# Redesigning a nanobody against Xenorhabdus VapA

A tryptophan on a β-strand lay at the heart of the modelled binding site on VapA, a putative virulence associated protein from Xenorhabdus.

Target sequence: MIDAINENEIKVQALKVFSKEMQGKLEQNKLDEIYKKFLLGEKGYAYKSRPYITSYVFYTHVELAVSNGFIFIGHGNVVDSPGSGSYWGKLYAKDFDKLRANTDSFWYISDLTSGIFLFFDLNSTLLANFVGFGISSVLSSGTGYGSWSSVH

Starting nanobody: QVQLVESGGGLVQAGGSLRLSCAASGFTTSIDATRWYRQAPGKEREWVAAIDSSNGETYYADSVKGRFTISRDNAKNTVYLQMNSLKPEDTAVYYCNVIVETEEDAYTEYWGQGTQVTVSA

Every structure and every effect on binding described here came from computation, not experiment. Residues are numbered sequentially along each chain, without an antibody numbering scheme.

That tryptophan, target W88, was surrounded by binder A33, D52, Y59, I99 and Y107. The end of CDR3 and the adjoining framework made backbone hydrogen bonds along the target's N-terminal strand, while framework residues Y37, R45 and W47 covered target L112, T113 and I135.

## Trial 1: R35Q + A106F

Predicted binding after R35Q + A106F was far worse than that of the starting nanobody. In CDR1, R35 had hydrogen-bonded to the backbone of target T113 and G134, and in CDR3, A106 had rested against target E7. The variant could not be placed reliably, so neither change could be singled out.

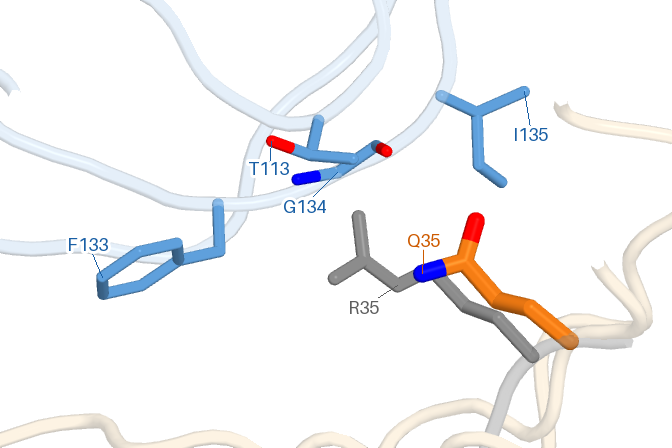
R35Q near target T113, G134 and I135, with the old side chain gray, the new one orange and target residues blue. Only one of the repeated predictions is pictured each time, with dashes for its possible hydrogen bonds; some don't hold up in repeat predictions, and the text doesn't count them.

## Trial 2: D32I + E109S

In the modelled complex, the D32I + E109S variant bound more favorably than the starting nanobody and became the working design. CDR1 position 32 traded a salt bridge with target K48 for packing against target W88. In CDR3, serine kept the backbone hydrogen bond to target I5 and the contact with F133, but no longer packed against I5. Extra nonpolar cover for the tryptophan may have helped, though neither change was tested alone.

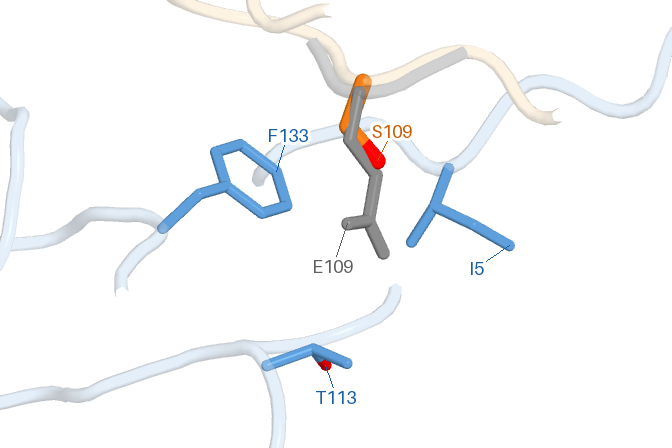
E109S beside target I5, T113 and F133.

## Trial 3: I32L + R35Y

I32L + R35Y was predicted to make the nanobody bind far worse. L32 still lay against target W88, while Y35 touched target T113 and I135 and kept the hydrogen bond to G134. However, the binder shifted, gaining some contacts but pulling its V2 and L4 away from target I2. The bulky tyrosine ring may not have fitted the original arrangement.

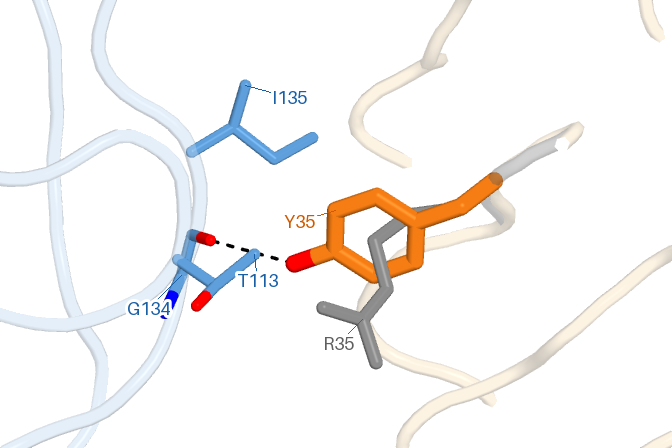
R35Y near target T113, G134 and I135, with the old binder laid onto the new pose.

## Trial 4: A33G + S109N

With A33G + S109N, computed binding was far poorer than that of the working design. Glycine removed the CDR1 methyl group that had touched target W88. N109 only grazed target A4, I5 and F133, and its backbone hydrogen bond to I5 was gone. Binder V2 and L4 also left target I2, and a new salt bridge between binder E101 and target K48 apparently could not compensate.

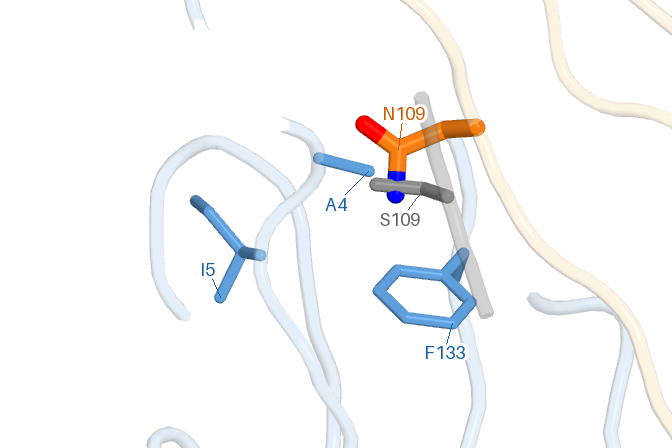
S109N beside target A4, I5 and F133.

## Trial 5: F27Y + D52Q

The F27Y + D52Q variant was predicted to bind much less favorably than the working design. F27 in CDR1 had only brushed target I2, and tyrosine found no lasting contact. In CDR2, Q52 still lay against target W88 but lacked aspartate's hydrogen bond to it and its salt bridge with target R50, and the binder moved. Losing that polar anchor seemed the likelier cause.

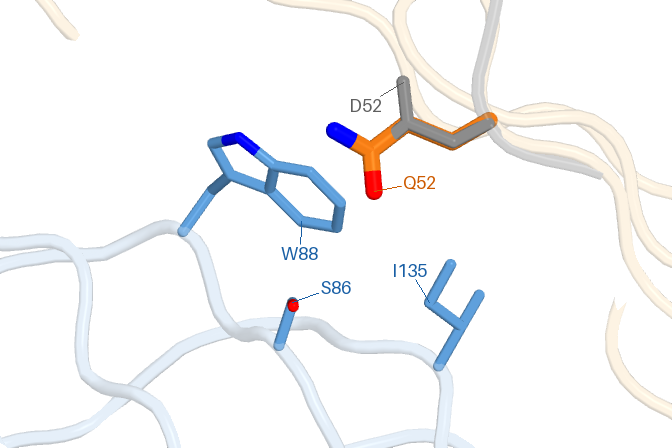
D52Q near target S86, W88 and I135, with the old binder superimposed on the new pose.

## Trial 6: E101R + Y107T

E101R + Y107T made the nanobody bind far worse in the prediction, leaving no dependable model of the complex. In CDR3, E101 had formed a salt bridge with target K90, and Y107 had spread across target W88, G89, K90 and F133. Arginine may have been repelled by the lysine, and threonine offered much less nonpolar surface.

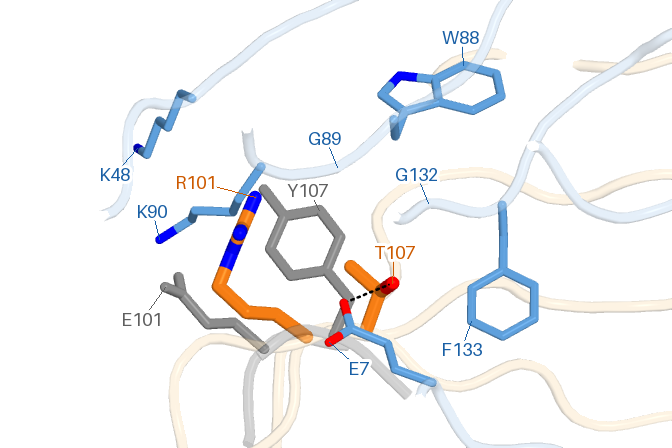
Y107T and E101R among target E7, K48, W88, K90 and F133.

## Trial 7: I32F + Y110K

Expected binding after I32F + Y110K fell far below that of the working design. Binder I32 had touched target W88, while Y110 in CDR3 had covered target I2 and A4. Phenylalanine may have been too large, or lysine too polar for its patch, but the variant's position was too uncertain to tell.

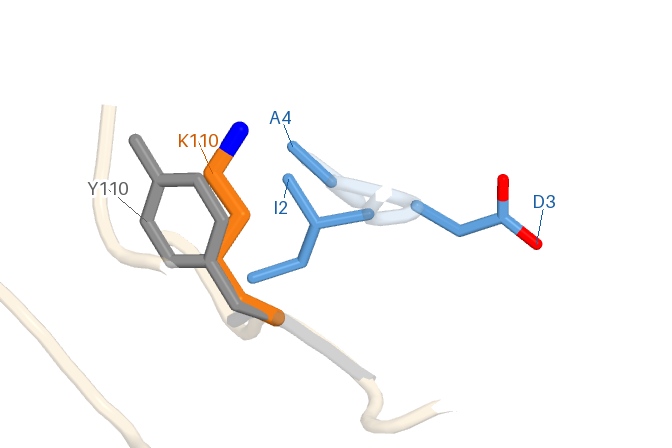
Y110K near target I2, D3 and A4, with the variant laid onto the earlier design's pose.

## Trial 8: E101F + S109D

Modelled with the target, the E101F + S109D variant bound far less favorably than the working design and found no convincing orientation. Phenylalanine could not form the salt bridge with target K90, and aspartate would have brought a charge close to nonpolar target I5 and F133. Their separate effects remained unknown.

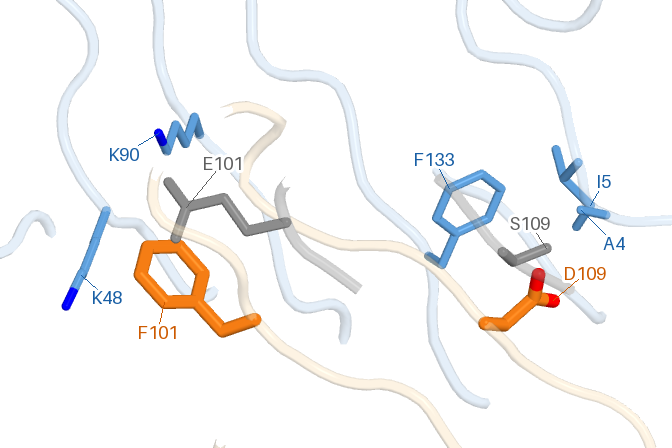
S109D and E101F with target I5, K48, K90 and F133.

## Trial 9: I99M

I99M alone was computed to make the nanobody bind far worse. Both side chains at this CDR3 position packed against target W88 and F133, so the contacts did not explain the loss. Compact, β-branched isoleucine may have filled the space by the two rings better than long, flexible methionine.

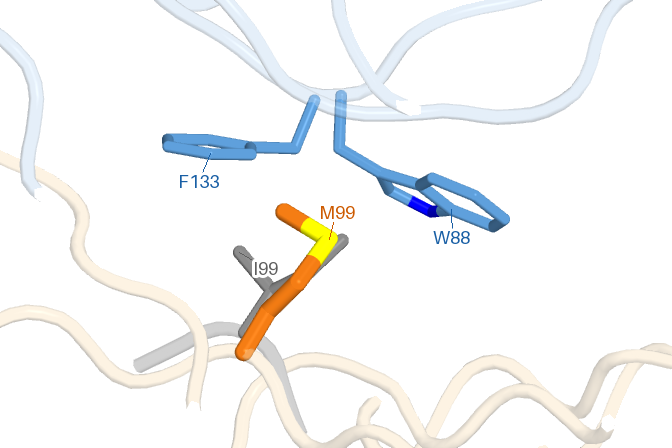
I99M beside target W88 and F133.

## Trial 10: R35P

Predicted binding after R35P was better than that of the working design, and the change was kept. Proline retained the packing against target I135 but gave up the hydrogen bonds to the backbone of target T113 and G134. Binder Y37 also lost its hydrogen bond to target L112. Since no contact was gained, one possible explanation is that a compact nonpolar ring suited this patch better than a partly buried charge.

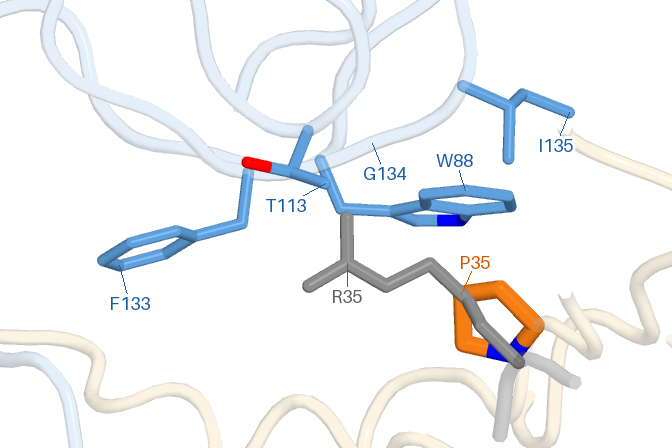
R35P among target W88, T113, F133, G134 and I135.

## Trial 11: S109G

The S109G variant was computed to bind the target less favorably than the working design, which now included P35. The backbone hydrogen bond to target I5 survived, but the contact with target F133 disappeared. Even a small side chain seemed useful here, and glycine's flexibility may also have loosened the strand pairing.

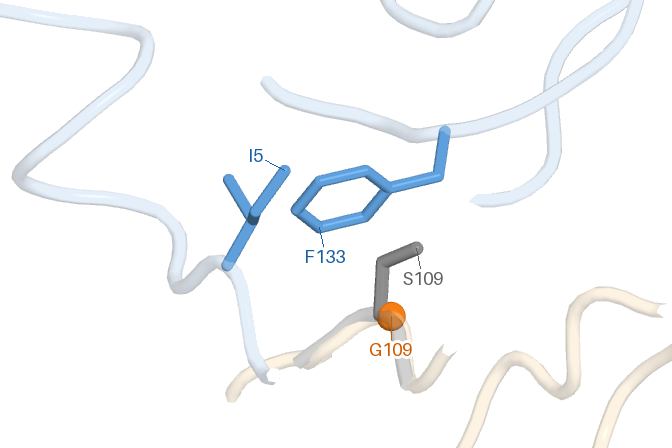
S109G beside target I5 and F133.

## Trial 12: A50Q + Y59T

A50Q + Y59T, both in CDR2, was predicted to weaken binding greatly. Position 50 exchanged its contact with target I135 for one with W88. Binder Y59 had hydrogen-bonded to target R50 and covered W88 and I135, whereas threonine scarcely reached I135. Both changes thus reduced packing on I135, which plausibly contributed.

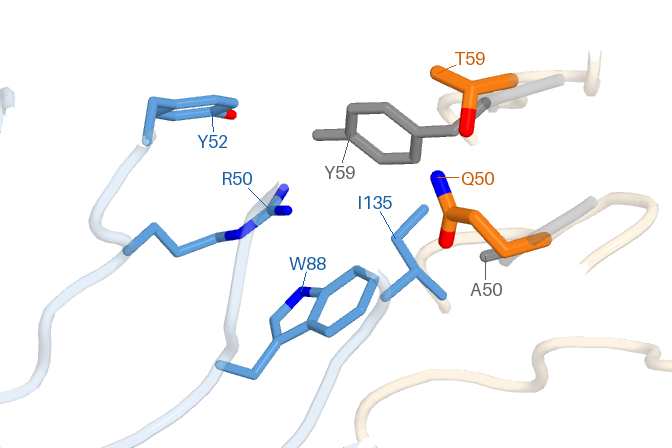
Y59T and A50Q near target R50, Y52, W88 and I135.

## Trial 13: D52T

After D52T, computed binding was far worse than that of the working design, and no trustworthy arrangement emerged. Neutral threonine could not replace the salt bridge to target R50, and the hydrogen bond to target W88 was also at risk. This single change supported the inference from trial 5 that the aspartate anchored CDR2.

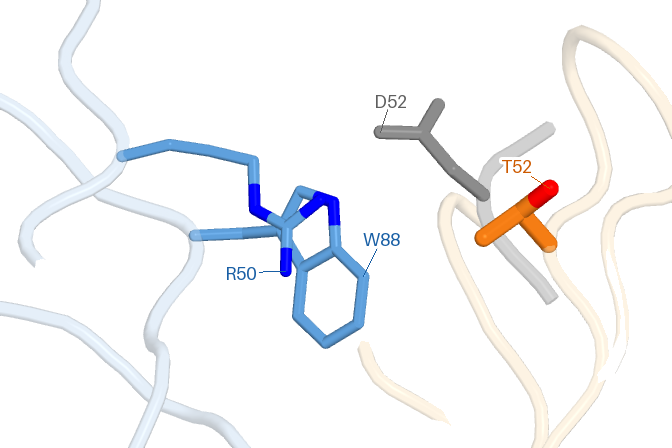
D52T beside target R50 and W88.

## Trial 14: I32L + S109T

The I32L + S109T variant was predicted to bind less favorably than the working design. T109 preserved serine's contacts with target I5 and F133, but L32 only skimmed target W88, making leucine the more visible suspect. The larger loss in trial 3 hinted that R35Y had done harm of its own, although the backgrounds differed.

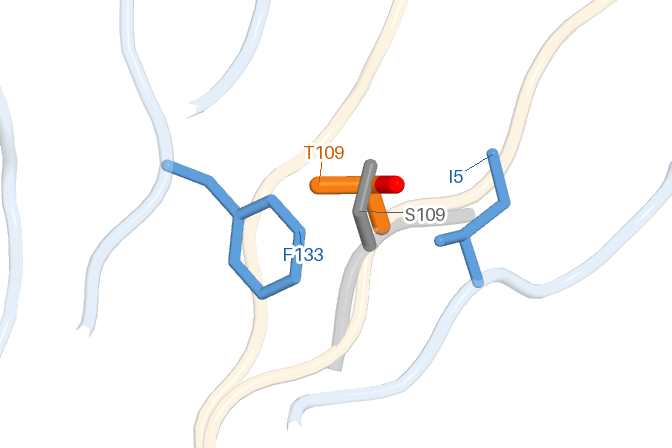
S109T beside target I5 and F133.

## Trial 15: E101T + Y107I

E101T + Y107I left predicted binding about the same, and the pair was not adopted. T101 lost the salt bridge with target K90. I107 kept the backbone hydrogen bonding to target E7 and packed against E7, G89 and F133, though no longer against W88 or K90. Neither the salt bridge nor the aromatic ring therefore appeared essential, at least in this combination.

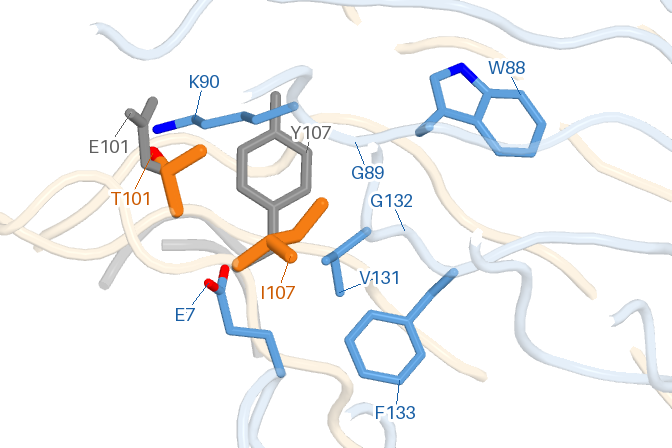
Y107I and E101T among target E7, W88, G89, K90 and F133.

## Trial 16: I99L

Modelled binding after I99L was worse than that of the working design, though the loss was smaller than with methionine. Leucine still touched target W88 and F133. With the same partners and the same size as isoleucine, it presumably differed in how snugly its branches fitted.

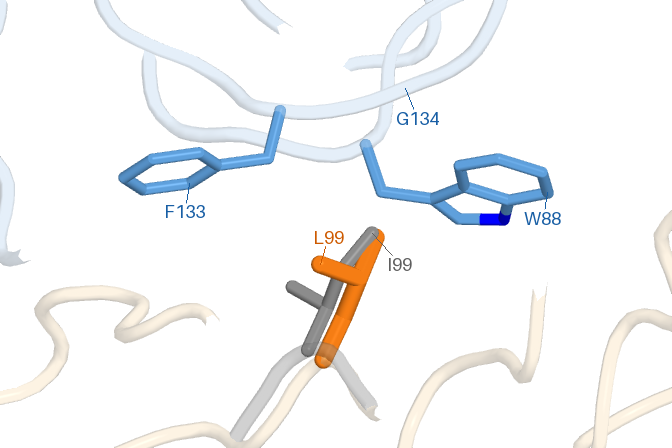
I99L near target W88, F133 and G134.

## The final design and what the predictions favor

The best design carried D32I + R35P + E109S. It was predicted to bind far better than the starting nanobody, with a confidently modelled interface.

Final nanobody: QVQLVESGGGLVQAGGSLRLSCAASGFTTSIIATPWYRQAPGKEREWVAAIDSSNGETYYADSVKGRFTISRDNAKNTVYLQMNSLKPEDTAVYYCNVIVETEEDAYTSYWGQGTQVTVSA

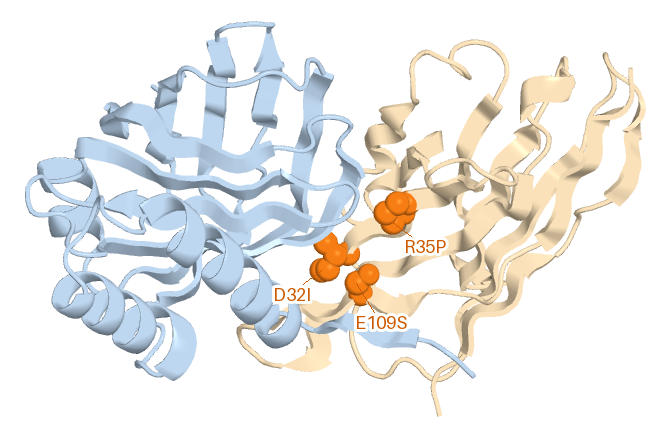
The whole final complex, with the target pale blue, the binder pale orange and the side chains changed by D32I + R35P + E109S as orange spheres.

The predictions favored closely fitting nonpolar side chains around target W88, F133 and I135: isoleucine at binder positions 32 and 99, and proline at 35. Binder A33, A50 and Y59 completed that surface, although they were only changed in pairs. The charge with the clearest support was binder D52, facing target R50 and W88.

Along the target's N-terminal segment, the models favored backbone pairing through binder positions 107, 109 and 111, with a small, neutral serine at 109 and Y110 over target I2 and A4. Position 107 accepted tyrosine or, alongside threonine at 101, isoleucine.

Single changes argued against replacing D52, reshaping I99 or stripping position 109 down to glycine. Paired changes warned, less directly, against glutamine or tyrosine at 35, leucine or phenylalanine at 32, and asparagine or aspartate at 109.